The target was a gamma-butyrobetaine hydroxylase-like N-terminal domain-containing protein from Hyphomicrobiales, possibly a single domain of a larger protein. All structures and outcomes here were computed, with each mutation's effect inferred from a modelled interface rather than measured.

Target sequence: MGLQPQSTVDGPLFDANDAPEEIVVARGGRDFRMSWTDGSKAETGAEQLRLRCRCAWCTRARADGEFPNAFEDVAIVAIEPFGAHAAHIRFSDGHDRGIFPWTYLRGIATGAAEAAVRPRG

The starting binder was a nanobody, numbered here sequentially along its chain: QVQLVESGGGVVQTGDSLMLSCTVSGHDSSSYYSGWFRQTPRKQREFVAAINPSGGFKIYGNSVKGRFTVSRDNAKNMVYLRMNSLKPEDTAVYFCAVTVSSPQLAVDPELIDYWGQGTQVTVSS

Modelled complex:
Amino acid sequence: MGLQPQSTVDGPLFDANDAPEEIVVARGGRDFRMSWTDGSKAETGAEQLRLRCRCAWCTRARADGEFPNAFEDVAIVAIEPFGAHAAHIRFSDGHDRGIFPWTYLRGIATGAAEAAVRPRG
Amino acid sequence: QVQLVESGGGVVQTGDSLMLSCTVSGHDSSSYYSGWFRQTPRKQREFVAAINPSGGFKIYGNSVKGRFTVSRDNAKNMVYLRMNSLKPEDTAVYFCAVTVSSPQLAVDPELIDYWGQGTQVTVSS
């Protein structure tokens, strides 16, 4: 009875849009891991991020049926925050337009965000 | 001209802690991205850690996560690497690294603009 406020404040103790507390890279930037203050973690590979880039150039390539189905040996070469809620990620294939909201990065790592695929031709 | 001088290296035992320092001079502001790399003989430089200009965003290599902490003191133009729970595998020459040409936390050593001369850390069993 007197504990109703507890249940209404049991939502996320952190804003899921916030940057992770810690970012770890492995294997020369081919693996990417994030940790948040609530103890949650997410891990994915650079290729999975590259396949799921939603920048205007990648979006256009998918619409035109020209987006690759693989990026062999691609690695993250640089990362920086982009605004309060996203990361700018640069890849070893020269692609530097990747803006990834932290929530999207988490979705990729958990399998909730699917790679954009070519339109059926 | 940016100049980087590392200090704090030495010989320690497994399990010890050590703090490396890097003095950054020759740049008019603290608006630089910085980090640490390490190298053993005949291998390429391995990414250790990087930190943005404000100190609010940091990334680490997997081999050091949970054990090493990068930090900076912009009033002193110093960048630090605190190394805890040292292992023999951490034995290397450690290099301070700075990028001023673009706003990025560089993981790839080819993106680094300036390197220090390195400081040796040796962890004995």

The site lay mainly on target strands, around E21–A26 and V77–P81. The nanobody's CDR2 and neighbouring framework met the first stretch, with backbone hydrogen bonds from Y60 and N62, while CDR3 paired with the backbone of the second.

## Trial 1

The mutation Q104→D altered a CDR3 glutamine that rested on target A78 and hydrogen-bonded to target R90. It was expected to reduce affinity, and the starting design remained the incumbent. The aspartate formed a salt bridge with R90 but also lay near target E80, whose repulsion may have outweighed that gain.

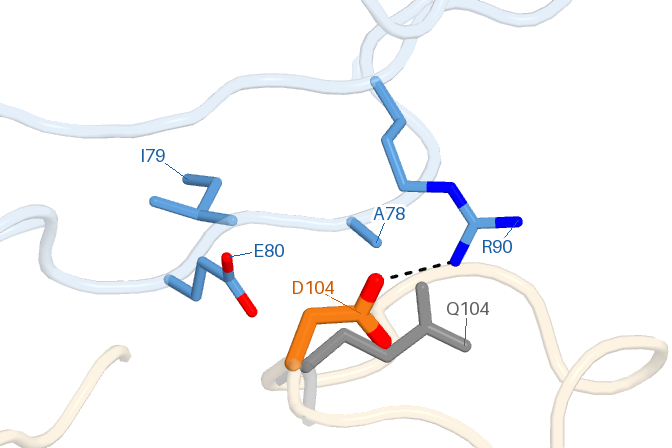
Q104→D beside target A78, I79, E80 and R90, with the old side chain gray, the new one orange and target residues blue. In every panel, a dashed line is a polar contact in that particular model; the description keeps to bonds found in a majority of the models.

## Trial 2

In F57→Y + L105→T + L111→R, CDR2's F57 had lain against target I23, P81 and W102. In CDR3, L105 had paired with the backbone of target I79, and L111 had touched target V77. The variant was far less likely to bind, by the model, and was dropped. It could not be placed reliably on the target. Every mutation added polarity, a plausible cost, though none could be singled out.

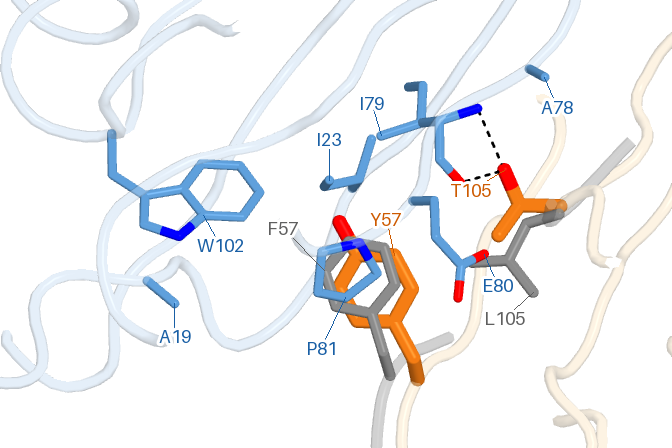
F57→Y and L105→T near target I23, I79, P81 and W102.

## Trial 3

P53→R + S102→Y changed a CDR2 and a CDR3 residue, neither in steady contact with the target. The result was expected to be a weaker binder and was set aside. The tyrosine settled against target R90 while the arginine found no partner, which left the decline unexplained.

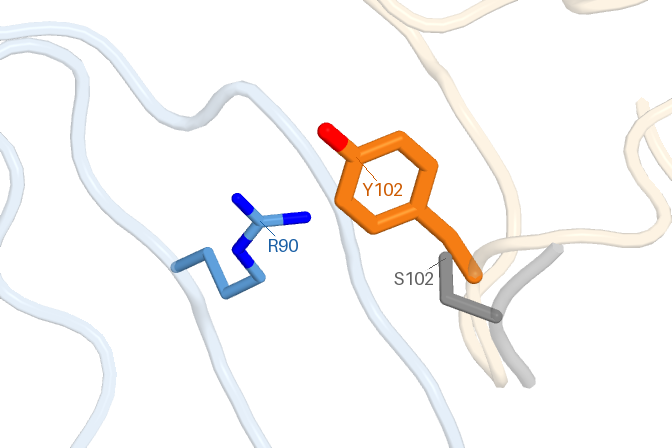
S102→Y beside target R90.

## Trial 4

Y33→R replaced a CDR1 tyrosine that only grazed target E80. This mutation was expected to enhance affinity, and the variant became the incumbent. The arginine formed a salt bridge with E80, and its complementary charge was the likely benefit. The binder's I59 and Q104 also closed onto target I79, with Q104 reaching target H88 as well.

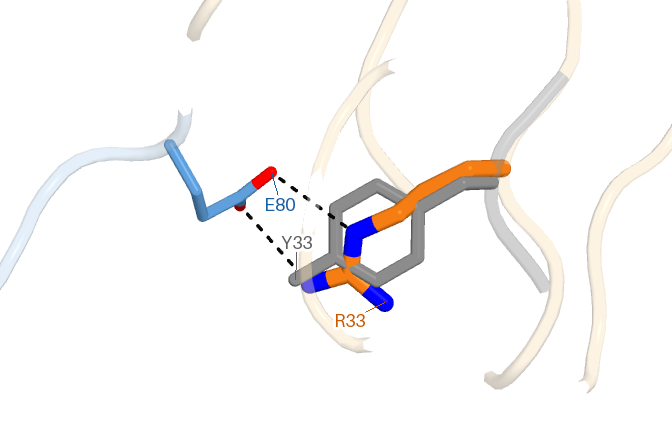
Y33→R beside target E80.

## Trial 5

N52→L + S102→I exchanged a CDR2 asparagine that brushed target E80 and a CDR3 serine without a regular partner. The pair was expected to help, and both were carried forward. L52 packed against E80, while I102 lightly touched target A78 and R90. The binder's Q104 gained a backbone hydrogen bond to E80, though its F57 left target I79. Extra nonpolar contact may have been responsible, but the credit could not be divided.

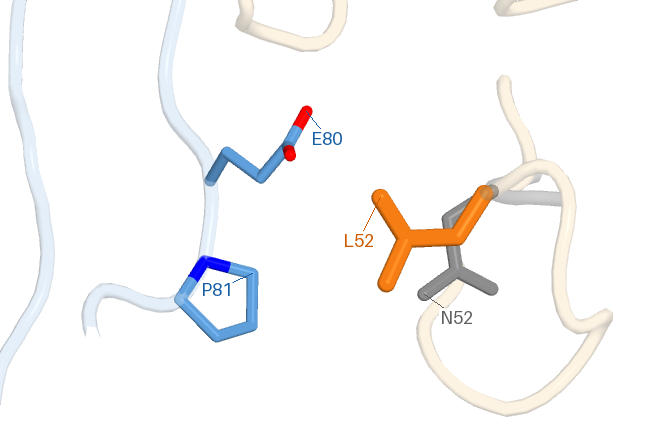
N52→L beside target E80 and P81.

## Trial 6

S31→T + S34→P + G56→D involved CDR1 and CDR2 residues that made no lasting target contact. Predicted affinity was essentially unchanged, so the incumbent stayed. The replacements also remained clear of the target, consistent with their small effect.

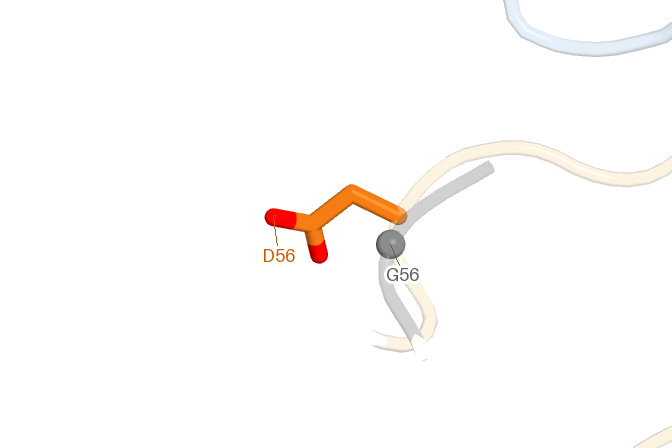
G56→D, with no target residue near enough to be drawn.

## Trial 7

G55→E + G56→D + E110→A redistributed negative charge among CDR2 and CDR3 positions outside the contact surface. The variant was about as likely to bind, by the model, and was not kept. The new residues found no partners. Elsewhere, the binder's R33, L52 and Q104 lost interactions with target E80, while its F57 gained packing on target I79 and E80, perhaps in compensation.

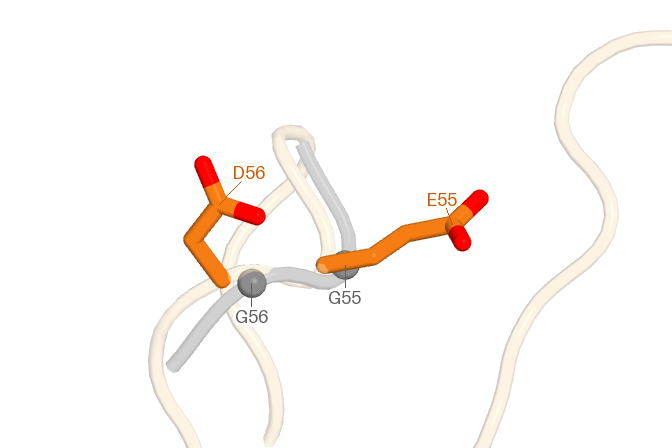
G55→E and G56→D, with no target residue within drawing range.

## Trial 8

S34→P + P53→H + G56→D altered CDR1 and CDR2 residues that had no steady hold on the target. The combination was expected to be a stronger binder and became the incumbent. Only D56 reached the target, skimming P20 and E21. The binder's K58 gained a backbone hydrogen bond with target I23 and its R33 packed against target E80, although Q104 lost its backbone bond to E80.

The loops may have been seated better. Comparison with trial 6 pointed toward H53, but that variant also carried S31→T, so the cause was not isolated.

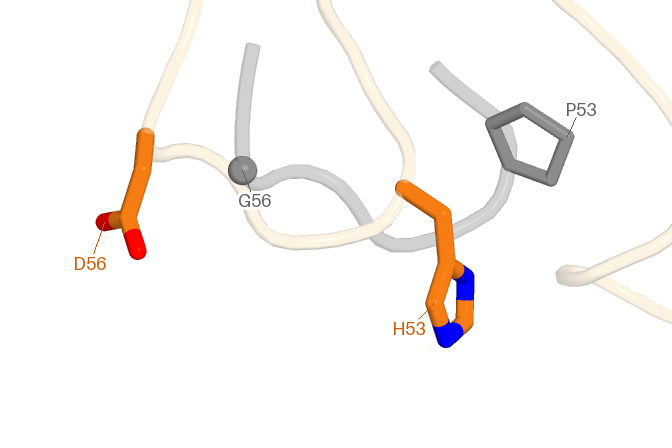
P53→H and G56→D, with no target residue close enough to appear.

## Trial 9

P103→G + Q104→P + L105→F rewrote part of CDR3. P103 had made glancing contacts, Q104 had packed along target A78–E80 and hydrogen-bonded to target H88 and R90, and L105's backbone had bonded to target I79 and E80. The rewrite was expected to hurt greatly and was discarded. Those hydrogen bonds vanished, as did the hold of the binder's R33 and L52 on E80. Proline cannot donate a hydrogen bond and, with a flexible glycine beside it, may have reshaped the loop.

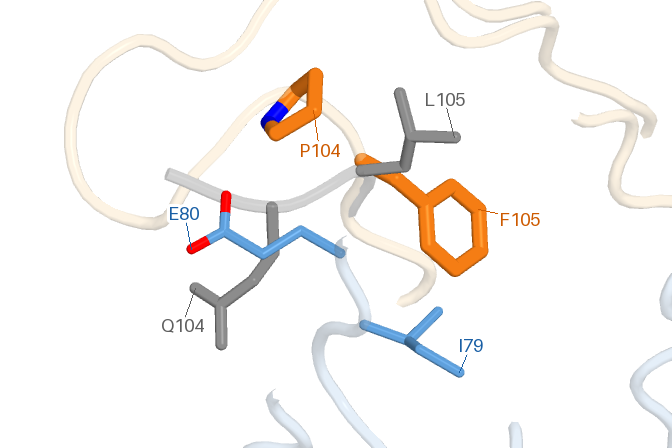
Q104→P and L105→F near target I79 and E80, with the old binder laid onto the new pose.

## Trial 10

F57→I replaced the CDR2 ring lying among target P20, I23, P81 and W102. It was expected to make little difference, and the incumbent was retained. Isoleucine kept I23 and W102 but lost the prolines, suggesting that nonpolar character mattered more than aromaticity. Meanwhile, the binder's H53 and S54 gained backbone hydrogen bonds to target E80, and its Q104 lost the bond to target R90.

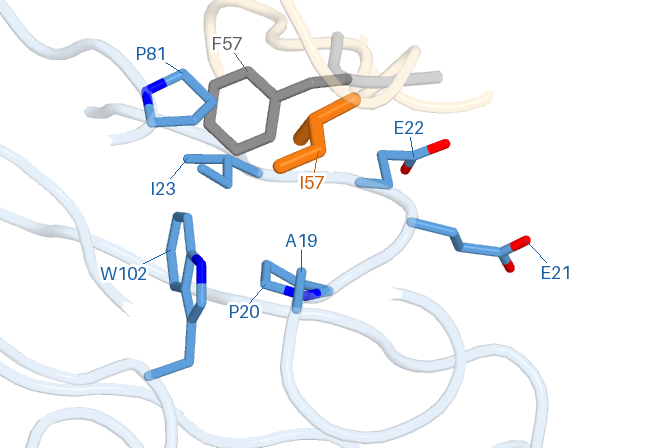
F57→I among target P20, I23, P81 and W102.

## Trial 11

K58→R changed a CDR2 residue whose backbone paired with target E21 and I23. Modelled affinity hardly moved, and lysine was kept. Arginine preserved the I23 bond, though not the one to E21. A position working through its backbone would plausibly tolerate such a conservative exchange.

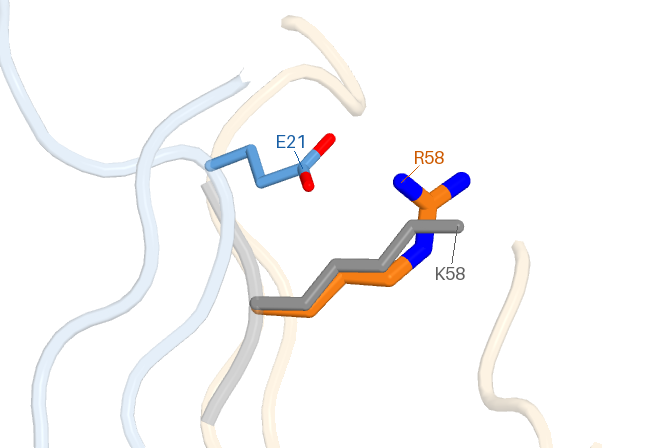
K58→R beside target E21.

## Trial 12

F57→Y + V107→A combined a mutation at the contact with target I23, P81 and W102 with one at a CDR3 valine that packed and backbone-paired with target V77. The variant was expected to be a far weaker binder and was dropped. No dependable binding arrangement emerged. A hydroxyl in nonpolar surroundings, the smaller side chain at 107, or both could have been the cause.

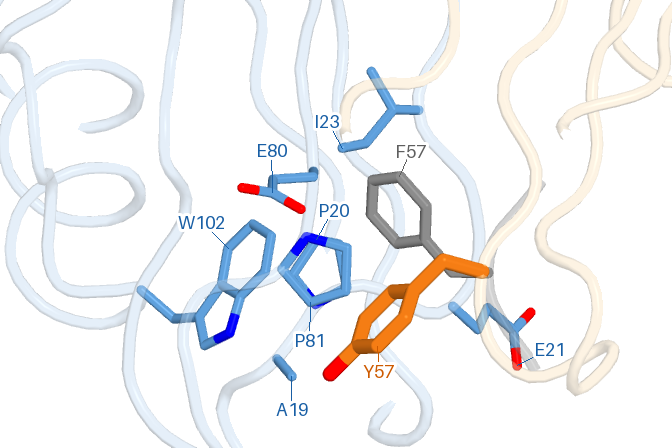
F57→Y near target P20, I23, P81 and W102.

## Trial 13

D56→N + D108→S removed charges from a CDR2 residue grazing target P20 and E21 and a CDR3 residue bound to target V77. The pair was expected neither to help nor to hurt appreciably, and the incumbent stood. N56 still brushed E21, and S108 kept both the packing and the backbone bond with V77, so neither charge seemed essential.

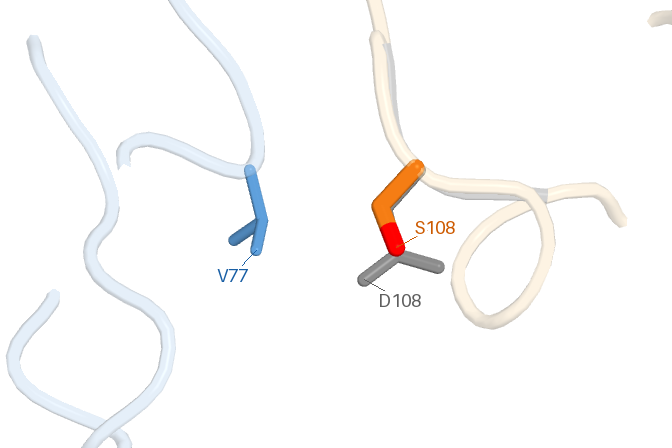
D108→S beside target V77.

## Trial 14

In R33→L + I59→L + I102→L, the binder's R33 had formed the salt bridge with target E80, I59 had rested on target I23 and V25, and I102 on target R90. These mutations were expected to reduce affinity sharply and were not kept. L33 lost contact, L59 traded V25 for target I79, and L102 only skimmed R90. The binder's L52 also left E80, and its K58 lost the backbone bond to I23. The missing salt bridge probably contributed, but the loss was broader, and trial 7 had absorbed that bridge's disappearance.

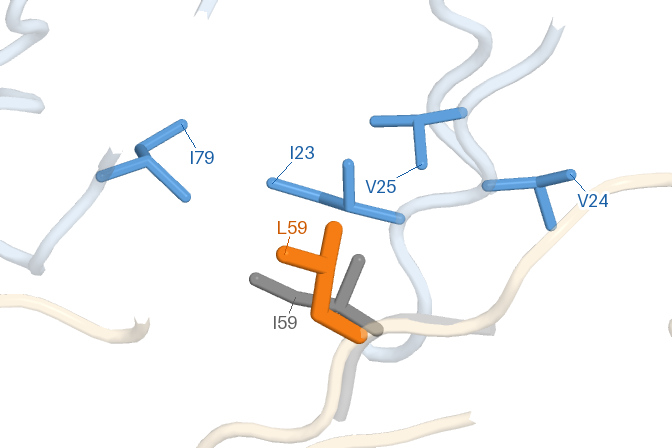
I59→L near target I23, V24, V25 and I79.

## Trial 15

F57→D put an acid in place of the ring packed against target P20, I23, P81 and W102. By the model, binding became much less likely, and the incumbent held. The complex had no reliable pose. Since isoleucine had been tolerated, the likely fault was a short, charged side chain on a nonpolar patch.

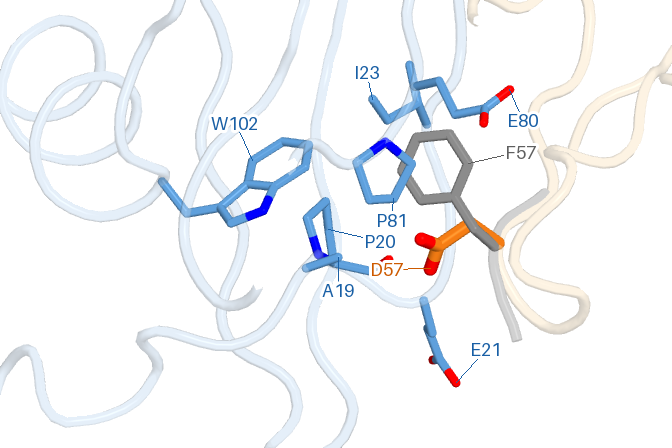
F57→D near target P20, I23, P81 and W102, with the variant laid onto the earlier design's pose.

## Trial 16

F57→Y + I59→L + L105→K altered CDR2's packing around target I23 and V25, along with the CDR3 residue paired with target I79. A large loss of affinity was predicted, and the variant was discarded. Its position on the target could not be established. Every variant containing Y57 had behaved this way, casting suspicion on the hydroxyl, although tyrosine was never tested alone.

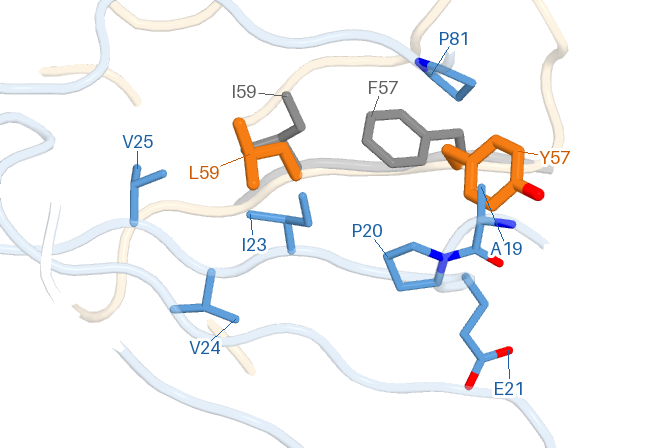
F57→Y and I59→L near target I23, V25 and P81, with the variant laid onto the earlier design's pose.

## Trial 17

L52→F + L105→E + L111→A changed leucines that had contacted target E80 and P81, target I79 and E80, and target V77, respectively. The set was expected to hurt severely and was dropped. F52 extended its packing to I79, but A111 scarcely reached V77, and E105 kept the backbone bond to I79 while losing that to E80. An acid near E80 and thinner cover over V77 were plausible, unseparated causes.

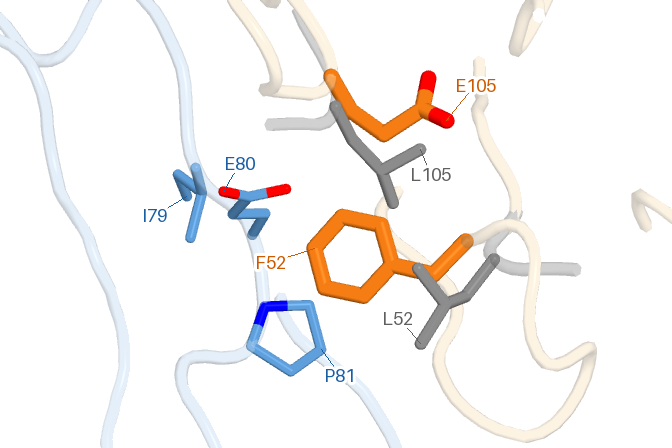
L52→F and L105→E near target I79, E80 and P81.

## The resulting design

The best design was the incumbent from trial 8, carrying Y33→R + S34→P + N52→L + P53→H + G56→D + S102→I. Its interface was modelled with confidence, and it was expected to be a far stronger binder than the start.

Final sequence: QVQLVESGGGVVQTGDSLMLSCTVSGHDSSSYRPGWFRQTPRKQREFVAAILHSGDFKIYGNSVKGRFTVSRDNAKNMVYLRMNSLKPEDTAVYFCAVTVSIPQLAVDPELIDYWGQGTQVTVSS

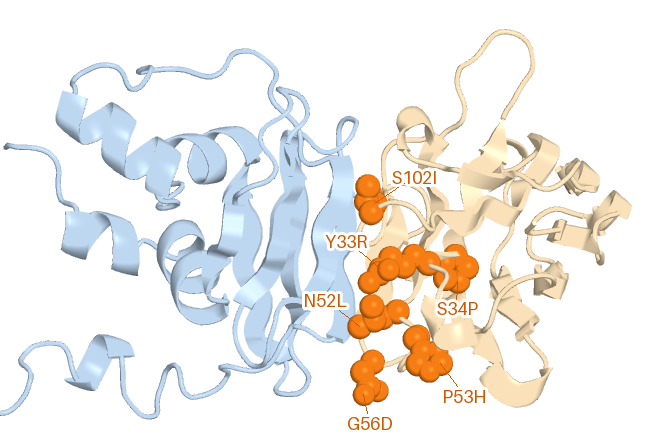
The whole final complex, with the target pale blue, the binder pale orange and side chains that differ from the start as orange spheres.

## What the target wanted

The predictions favored backbone pairing along both target strands: binder K58, Y60 and N62 with target E21, I23 and V25, and binder L105, V107 and D108 with target V77 and I79. Positions 58 and 108 accepted other polar side chains.

Among the binder's side chains, they favored phenylalanine or isoleucine at 57 against target I23 and W102, arginine at 33 opposite target E80, and neutral, hydrogen-bonding glutamine at 104 beside target H88 and R90. The best model also had nonpolar residues at 47 and 59 over target V25, at 107 and 111 over target V77, and at 52 and 102 against target E80 and R90.

The clearest things to avoid were aspartate at 57 or 104. Tyrosine at 57, leucine at 59, proline at 104, replacement of L105 and smaller or charged residues over target V77 at 107 or 111 were also disfavored, but only on the evidence of combined mutations.